The starting design was an antibody Fv modelled against a Thoeris anti-defense 2-like domain-containing protein, with loops from both chains lying across the target's strands and the end of a helix. Every structure and effect on binding described here was computed by a predictive model, and none was measured.

Target: MDIGYARDLIKQGKKAARKGWNGSNMFIYYVPAASYPPVTDVAKEAFGGEDVPYREYVALKTAQGDVATWSPSGSDFLADDWVEVTEGGN

Starting design: VH: EVQLVESGGGLVKPGGSLRLSCAASGFKVRFNIMHWVRQTPEKRLEWVATILPSGDDTYFPDSVKGRFTISRDNAKNSLYLQMNSLRAEDTAVYYCARGRAQPGVFFKGYFDVWGQGTTVTVSS VL: DIVMTQTPLSLSVTPGQPASISCKSSQRLDLSFFPTSLNWYLQKPGQSPQLLIYYVSNRASGVPDRFSGSGSGTDFTLKISRVEAEDVGVYYCMQNTFFRPTFGGGTKVEIK

Predicted structure:
Amino acid sequence: MDIGYARDLIKQGKKAARKGWNGSNMFIYYVPAASYPPVTDVAKEAFGGEDVPYREYVALKTAQGDVATWSPSGSDFLADDWVEVTEGGN
Amino acid sequence: EVQLVESGGGLVKPGGSLRLSCAASGFKVRFNIMHWVRQTPEKRLEWVATILPSGDDTYFPDSVKGRFTISRDNAKNSLYLQMNSLRAEDTAVYYCARGRAQPGVFFKGYFDVWGQGTTVTVSS
Amino acid sequence: DIVMTQTPLSLSVTPGQPASISCKSSQRLDLSFFPTSLNWYLQKPGQSPQLLIYYVSNRASGVPDRFSGSGSGTDFTLKISRVEAEDVGVYYCMQNTFFRPTFGGGTKVEIK
């Protein structure tokens, strides 16, 4: 399936991956815009100690097990091997 | 300081329509995930609608999908529930609620602030 | 949809004594990379629901440490180590998996 399918999946709270990421346990997911308490001193000062509003983004659970922000590469954008990652798998 | 106040409840005949309002204070609706949850006369709690910040992304259970719409007015800091084609089983106290979730886990969120509720009665 | 079953339906507790409420789900809630969204609410008489516990075991702001949550799989528990008069009301569990929150039927707690 194409990247449009992947976009629709993650907007529903599901996980998506490239079949070509084979065995890496990587997937993307949607992070909506929302507000969170500030953690850093810079954020506390900039927002007066109030919740910080963040814009939406796409997250990647990496092969190393941590999370990064994600943007599609040209090959990701053109790919036809997008699949859903189900709750039964990591 | 954080407060949600619902209004617009009332008595309506089956097949009718009603628009509920929720005025928020102490935080900005535009930056928060917002919900409607109802409590039936049997005291069961049921989620009925969610809207994401700054977008048109909305979510509903099958029981109300196609009949209810959720919207907001960021300038008025207010949330709305438009209910059409009302049925007797829609009779409930309707709460608006602010959502919280771990970052990136909005589909597994919870309701951290609730309003006082507004009563909707659907009866002949 | 995931069905949440609470037991008991009601509790009558002597002040100062412990109370325990069970919440069972029709499916496992802990098979995901993401945290388990099993949450507890208290609705005191004449009030709206209020959050007590989120993500199984985290107390909401201002909730006393006599409230604790635990569990995994399909079985979850809310414990009140020493029930006080202000703890009366109806307790609800709620799961949220795949953006489909469902509530338990509630457990009424009252003072003996």
């Amino acid at each position: 399936m194409d990247i449009g399918y992947a976009r629709d999946l993650i907007k529903q709270g599901k996980k998506a991956a490239r079949k070509g990421w084979n065995g890496s346990n990587m997937f993307i997911y949607y992070v909506p815009a929302a507000s969170y308490p500030p953690v850093t001193d810079v954020a506390k000062e900039a927002f007066g100690g109030e919740d910080v509003p963040y814009r939406e983004y796409v997250a990647l659970k990496t092969a190393q097990g941590d999370v990064a922000t994600w943007s599609p590469s040209g090959s990701d954008f053109l790919a036809d091997d997008w699949v859903e990652v189900t709750e039964g798998g990591n | 300081e954080v407060q949600l106040v619902e209004s617009g409840g009332g008595l309506v005949k089956p097949g009718g329509s009603l628009r509920l309002s929720c005025a928020a204070s102490g935080f900005k609706v535009r930056f928060n995930i917002m919900h409607w949850v109802r409590q039936t006369p049997e005291k069961r709690l049921e989620w009925v609608a969610t809207i994401l910040p700054s977008g048109d992304d909305t979510y509903f259970p099958d029981s109300v999908k196609g009949r209810f719409t959720i919207s907001r007015d960021n300038a008025k800091n207010s949330l709305y529930l438009q209910m059409n084609s009302l049925r007797a089983e829609d009779t409930a106290v309707y709460y608006c609620a602010r959502g919280r979730a771990q970052p990136g886990v909005f589909f597994k969120g919870y309701f951290d602030v609730w309003g006082q509720g507004t009563t909707v009665t659907v009866s002949s | 949809d995931i069905v949440m079953t609470q037991t008991p339906l009601s509790l009558s507790v002597t002040p100062g004594q412990p109370a325990s409420i069970s919440c069972k789900s029709s499916q496992r809630l802990d098979l995901s990379f993401f945290p388990t969204s099993l949450n507890w609410y208290l609705q005191k008489p004449g009030q709206s629901p209020q959050l007590l516990i989120y993500y199984v075991s985290n107390r909401a702001s201002g909730v006393p440490d006599r409230f604790s949550g635990s569990g995994s799989g399909t079985d979850f528990t809310l414990k009140i180590s020493r029930v006080e008069a202000e703890d009366v009301g109806v307790y609800y569990c709620m799961q949220n998996t795949f953006f489909r929150p469902t509530f338990g039927g509630g457990t009424k707690v009252e003072i003996k």

Numbering is sequential along each chain; H: and L: mark the antibody's heavy and light chains, and unprefixed residues are the target's. H:Phe31 and H:Arg100 hydrogen-bonded to Ser35, while H:Asp57 and H:Tyr59 held Lys11 on the helix. From the light chain, L:Phe33 lay against Phe27 and Lys61, and L:Phe34 against Lys15 and Tyr29. This design was the first baseline, the best so far, on which the next substitutions were made.

Round 1 put isoleucine in place of H:Asn32 and histidine in place of L:Leu31, giving a far poorer predicted binder. The original residues, in CDR-H1 and CDR-L1, had only grazed Ser35 and Glu87 respectively. The variant could not be placed reliably, and such slight contacts did not explain the loss.

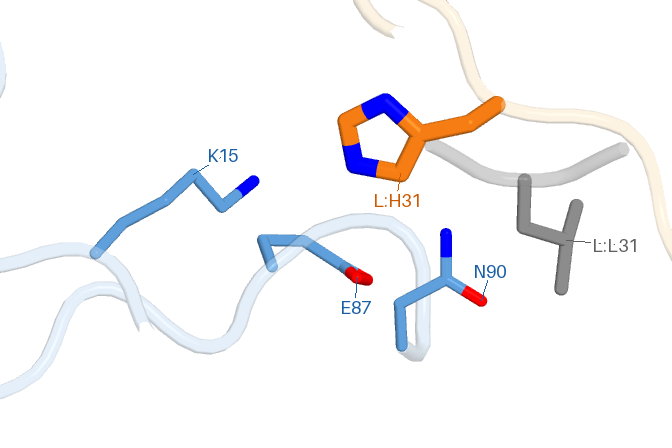
Histidine in place of L:Leu31 near Lys15 and Glu87, with the old side chain gray, the new one orange and target residues blue. The close-ups each come from a single predicted structure, whose polar contacts are dashed; only those that persist from model to model count as bonds in the text.

Round 2, with glutamate in place of H:Gly104 and proline in place of H:Phe107, was disfavored by the calculation. In CDR-H3, the glycine had brushed Tyr29, Tyr30, Val31 and Tyr36, and the phenylalanine had covered Gly13. No dependable pose emerged; a carboxylate may have suited that largely aromatic patch poorly, or proline may have distorted the loop.

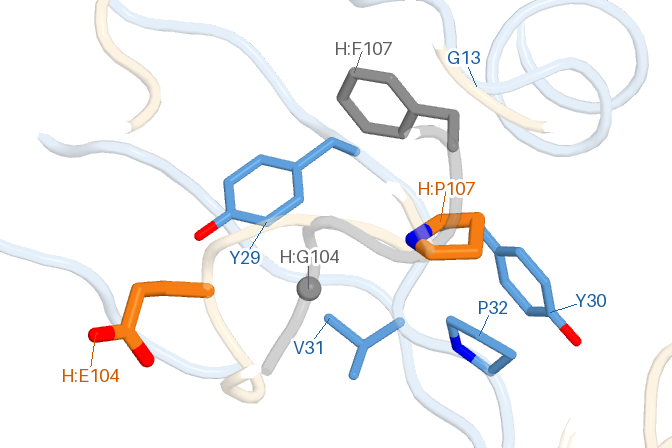
Glutamate in place of H:Gly104 and proline in place of H:Phe107, laid onto the earlier pose near Gly13, Tyr29 and Tyr30.

Round 3 paired glutamate in place of H:Gly104 with glycine in place of L:Phe34, and the predicted effect was strongly negative. Glycine removed the CDR-L1 ring that had rested on Lys15 and Tyr29, plausibly adding to any cost of the glutamate, although the new arrangement was uncertain.

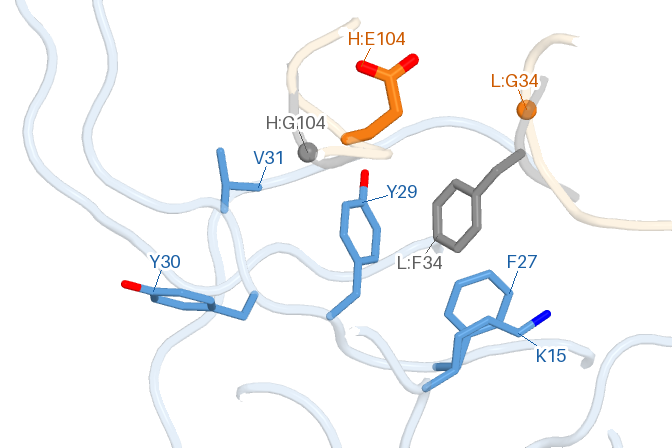
Glutamate in place of H:Gly104 and glycine in place of L:Phe34, with Lys15, Phe27 and Tyr29.

With isoleucine in place of H:Leu52 and glutamine in place of H:Asp57, the round 4 variant was predicted to bind worse. In CDR-H2, the leucine had contacted Pro32, and the aspartate had formed a salt bridge with Lys11 despite nearby Glu56. Losing that bridge may have outweighed any relief of repulsion, but there was no trustworthy pose to check.

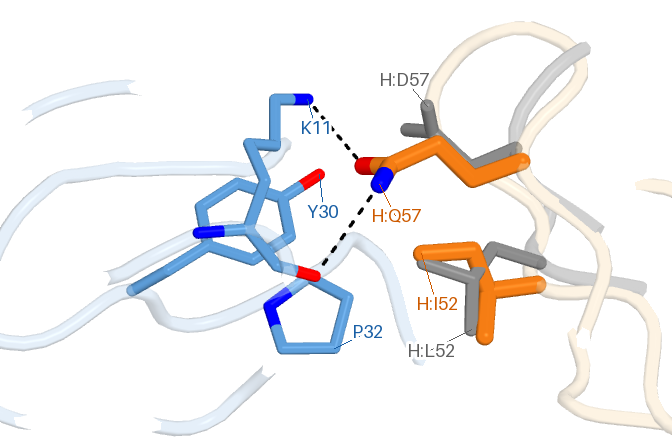
Isoleucine in place of H:Leu52 and glutamine in place of H:Asp57, with Lys11, Tyr30 and Pro32.

Round 5 introduced arginine in place of H:Phe31, serine in place of H:Leu52, and glutamine in place of both L:Leu31 and L:Phe98. The set was computed to be very unfavorable. All exchanged hydrophobic side chains for polar ones, including those covering Pro53 (H:Phe31) and Pro32 (H:Leu52). Exposed proline rings generally suit nonpolar partners, a possible explanation that the poorly defined complex could not confirm.

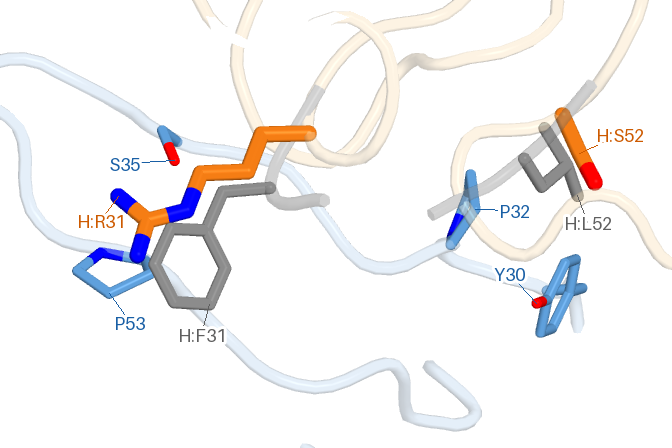
Arginine in place of H:Phe31 and serine in place of H:Leu52, with Pro32, Ser35 and Pro53.

Round 6 put tryptophan in place of H:Pro103 and aspartate in place of L:Leu31, giving a better predicted binder. Where the CDR-H3 proline had reached only Tyr36, the broad indole spanned Tyr36 and Tyr54. The aspartate replaced a glancing contact with Glu87 by a salt bridge to Lys15. Elsewhere, L:Phe98 gained contact with Lys14 and H:Phe106 lost Tyr30. Either substitution could have helped, and both entered the baseline.

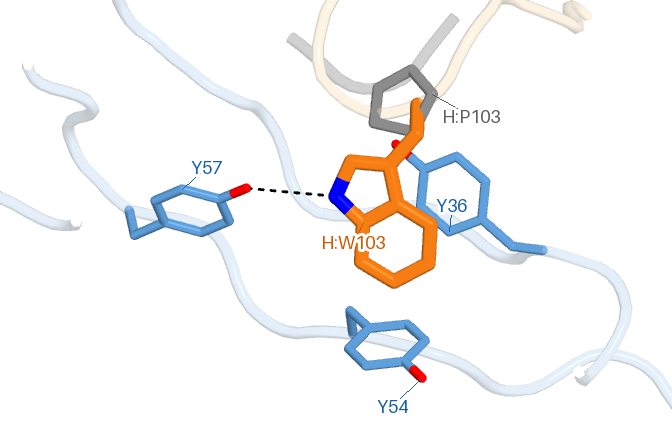
Tryptophan in place of H:Pro103, with Tyr36, Tyr54 and Tyr57.

In round 7, isoleucine in place of H:Lys108 and serine in place of L:Asp31 left predicted binding about the same. Neither residue at H:108, in CDR-H3, engaged the target steadily. Serine traded the Lys15 salt bridge for a hydrogen bond to Glu87, suggesting that either polar contact could serve. The baseline stood.

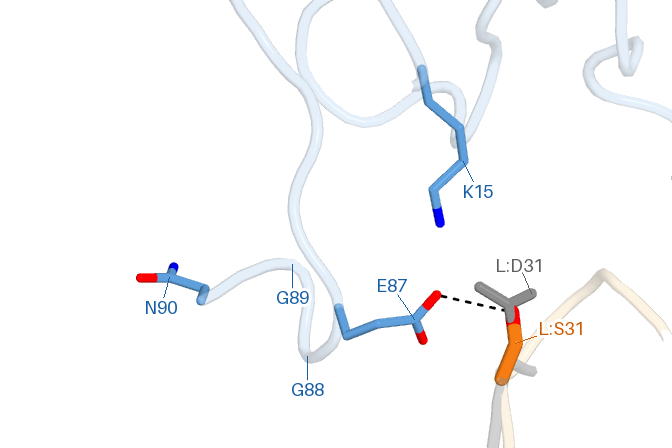
Serine in place of L:Asp31, with Lys15 and Glu87.

Round 8 tried valine in place of H:Gly104 and tryptophan in place of L:Phe98, and the predicted effect was roughly neutral. Glycine's backbone hydrogen bond to Tyr36 gave way to valine packing against Tyr36 and Tyr54. In CDR-L3, phenylalanine had touched Gly13 and Lys14; tryptophan met Gln12, Gly13, Tyr30 and Pro32 and hydrogen-bonded to the Lys11 backbone. H:Val105 also gained a backbone hydrogen bond to Tyr29, but H:Trp103 lost Tyr54 and H:Phe106 lost Pro32, perhaps cancelling the gains. Neither substitution was kept.

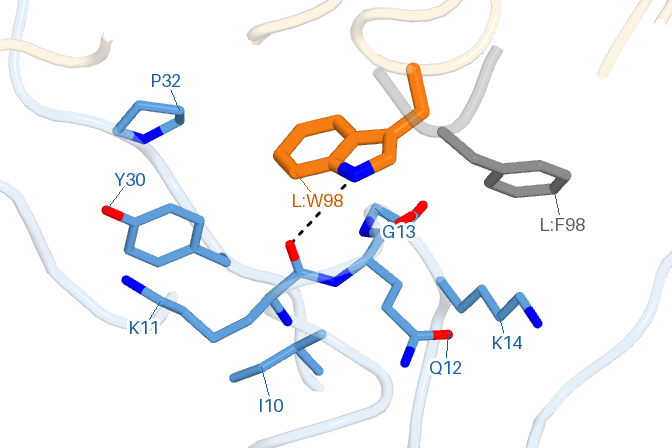
Tryptophan in place of L:Phe98, with Lys11, Gln12, Gly13, Tyr30 and Pro32.

Leucine in place of H:Trp103 and glutamate in place of H:Phe107 made round 9's variant a poorer predicted binder. Leucine retained Tyr36 but not Tyr54, glutamate still lay against Gly13, and L:Phe98 lost Lys14. Reduced aromatic surface at either substituted position could have been responsible.

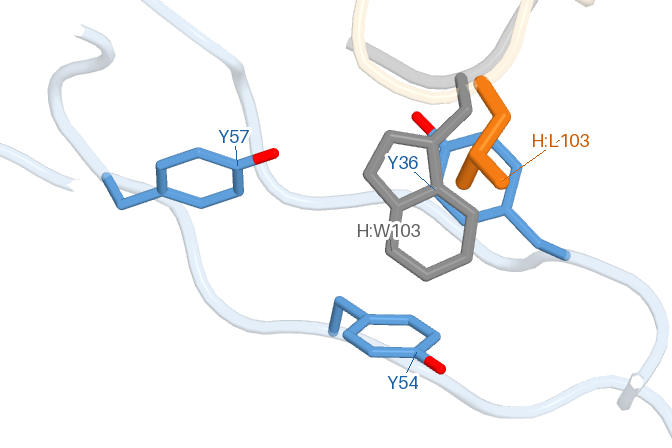
Leucine in place of H:Trp103, with Tyr36 and Tyr54.

Round 10 put tyrosine in place of both H:Trp103 and L:Phe33, which the calculation disfavored. H:Tyr103 still reached Tyr36 and Tyr54, and H:Ser54 gained a hydrogen bond to Glu56. However, L:Tyr33 kept only Phe27 and Lys61, whereas the baseline's phenylalanine also met Tyr29 and Val67. The hydroxyl may have fitted that mostly nonpolar site badly, though the smaller ring at H:103 could also have mattered.

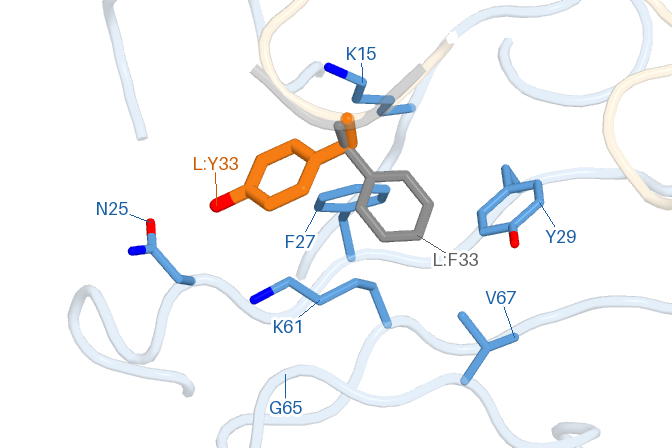
Tyrosine in place of L:Phe33, with Phe27, Tyr29, Lys61 and Val67.

For round 11, glutamine in place of H:Asn32 and histidine in place of L:Thr97 were computed to be unfavorable. Glutamine skimmed Ser35 as asparagine had, and L:97 in CDR-L3 remained without a stable contact. H:Leu52 came away from Pro32, so the effect may have been indirect.

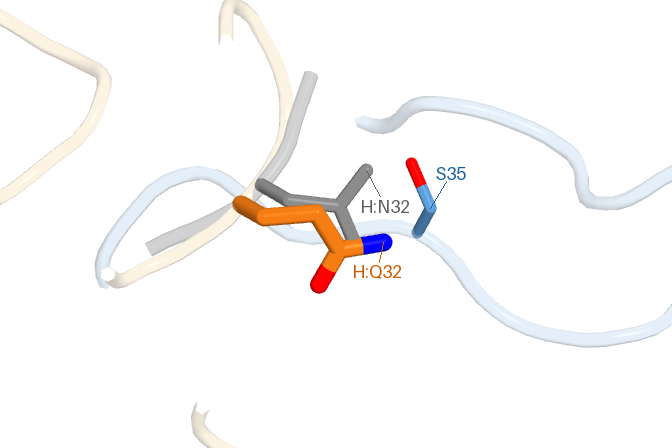
Glutamine in place of H:Asn32, beside Ser35.

Round 12 combined tryptophan in place of H:Tyr59, serine in place of L:Asp30, arginine in place of L:Phe33 and methionine in place of L:Phe98. It was predicted to bind far worse, with no well-defined pose. The substitutions removed the tyrosine bonded to the Lys11 backbone, the ring seated among Phe27, Tyr29, Lys61 and Val67, and the ring over Gly13 and Lys14. Arginine near Lys61 might also have been repelled, but the causes were inseparable.

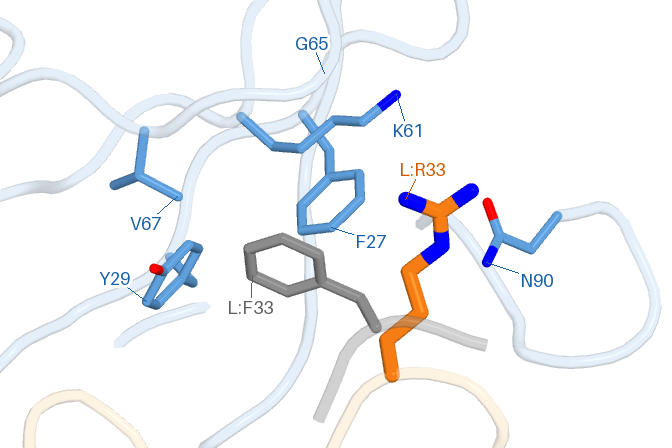
Arginine in place of L:Phe33, with Phe27, Tyr29, Lys61 and Val67.

In round 13, glutamate in place of H:Gly104 and leucine in place of L:Phe34 were strongly disfavored by the calculation. The glycine's backbone had bonded to Tyr36 and the ring had covered Lys15 and Tyr29; the new contacts could not be established. Every variant carrying this glutamate had fared badly, though it was never tested alone.

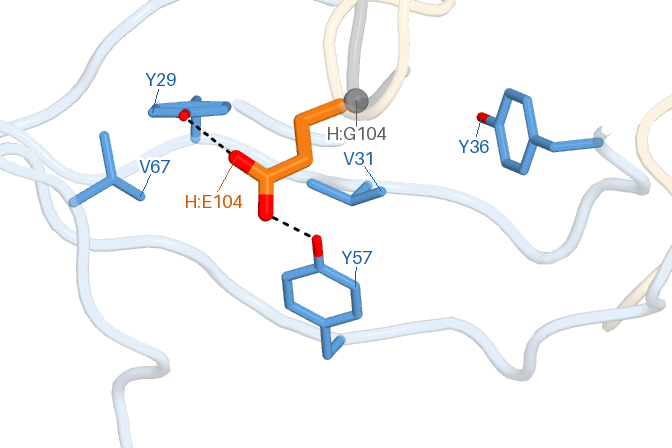
Glutamate in place of H:Gly104, with Tyr29, Val31, Tyr36 and Tyr57.

Round 14 brought methionine in place of H:Ala101, alanine in place of H:Gly104, asparagine in place of L:Gln27 and glutamate in place of L:Asp30. The predicted effect was positive, and all four joined the baseline. H:Ala101 had scarcely reached Tyr36, whereas the long, flexible methionine packed against both Pro32 and Tyr36. H:Ala104 gave up the hydrogen bond to Tyr36 and only brushed Tyr29, and neither CDR-L1 position held the target before or after. The contacts pointed toward methionine, without isolating its contribution.

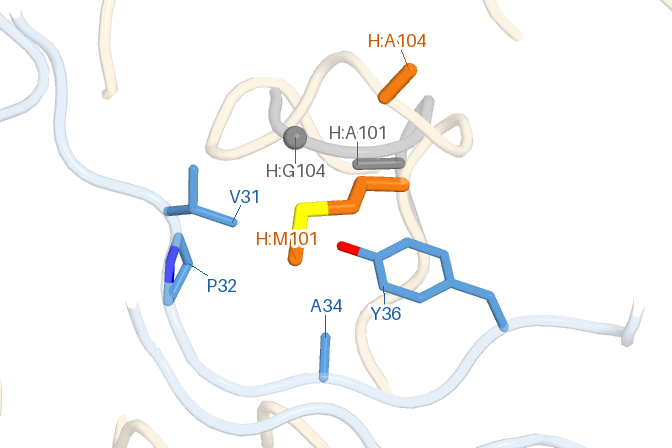
Methionine in place of H:Ala101 and alanine in place of H:Gly104, with Pro32 and Tyr36.

Round 15 used methionine in place of H:Phe31, leucine in place of H:Asn32, arginine in place of H:Ser54 and valine in place of L:Phe34, yielding a much poorer predicted binder. The CDR-H1 contacts with Ser35 and Pro53 survived. In CDR-H2, serine had hydrogen-bonded to Tyr30 and Glu56; arginine formed a salt bridge with Glu56 but approached the positive Arg7 and Lys11. Valine lost the packing against Lys15 and Tyr29. Repulsion and lost packing were both plausible causes.

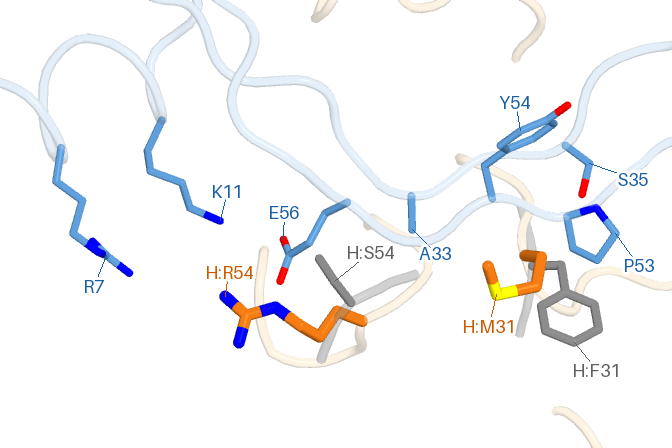
Methionine in place of H:Phe31 and arginine in place of H:Ser54, with Arg7, Lys11, Ser35, Pro53 and Glu56.

Round 16, with methionine in place of both H:Phe31 and L:Phe98, glutamine in place of H:Ile33 and tyrosine in place of H:Arg100, was computed to be highly unfavorable. Tyrosine merely grazed Tyr36, forfeiting arginine's salt bridge to Asp51 and hydrogen bond to the Ser35 backbone. H:Met31 kept Pro53 but this time lost Ser35, glutamine loosened the contact with Pro32, and H:Leu52 lost Tyr30. L:98 had no lasting contact in either design. The grip around Ser35 appeared to have weakened as a whole.

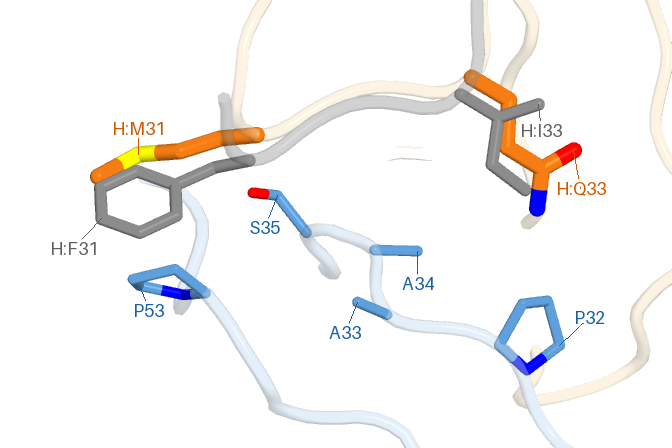
Methionine in place of H:Phe31 and glutamine in place of H:Ile33, with Pro32, Ser35 and Pro53.

Round 17 put glycine in place of both H:Ala104 and H:Phe106; the pair was favored by the calculation and carried forward. H:Gly104 lightly touched Val31, Tyr36 and Tyr57 as well as Tyr29, while H:Gly106 only skimmed Tyr30 and Pro32, where the ring had packed. These contacts did not explain the gain, though a more flexible CDR-H3 may have settled more easily.

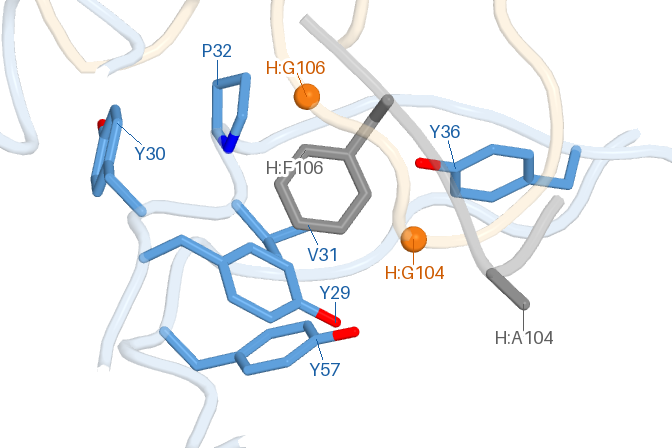
Glycine in place of H:Ala104 and H:Phe106, with Tyr29, Tyr30, Pro32 and Tyr36.

That variant was the best of the series, a far better predicted binder than the start, with an interface modelled at moderate confidence. It differed from the start by H:Met101, H:Trp103, H:Gly106, L:Asn27, L:Glu30 and L:Asp31.

Final design: VH: EVQLVESGGGLVKPGGSLRLSCAASGFKVRFNIMHWVRQTPEKRLEWVATILPSGDDTYFPDSVKGRFTISRDNAKNSLYLQMNSLRAEDTAVYYCARGRMQWGVGFKGYFDVWGQGTTVTVSS VL: DIVMTQTPLSLSVTPGQPASISCKSSNRLEDSFFPTSLNWYLQKPGQSPQLLIYYVSNRASGVPDRFSGSGSGTDFTLKISRVEAEDVGVYYCMQNTFFRPTFGGGTKVEIK

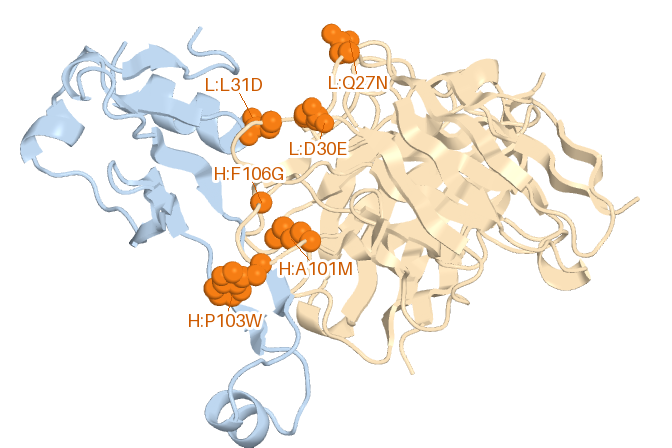
The final complex, with the target pale blue, the binder pale orange and side chains differing from the start as orange spheres.

Overall, the predictions favored hydrophobic cover for this target's prolines and aromatic rings: methionine at H:101 against Pro32 and Tyr36, tryptophan at H:103 across Tyr36 and Tyr54, aliphatic residues at H:33 and H:52 beside Pro32, and phenylalanines at L:33 and L:34 around Tyr29 and at H:107 over Gly13. The preferred polar anchors were the H:31 backbone at Ser35, arginine at H:100 for Ser35 and Asp51, aspartate at H:57 and tyrosine at H:59 for Lys11, serine at H:54 for Glu56, and aspartate or serine at L:31. Glycines at H:104 and H:106 suited the best design. Because substitutions always came in groups, the individual warnings remained inferences, but the calculation disfavored designs that put glutamate at H:104, brought arginine near Arg7 and Lys11, replaced H:Asn32, broke the heavy chain's salt bridges or gave up either CDR-L1 phenylalanine.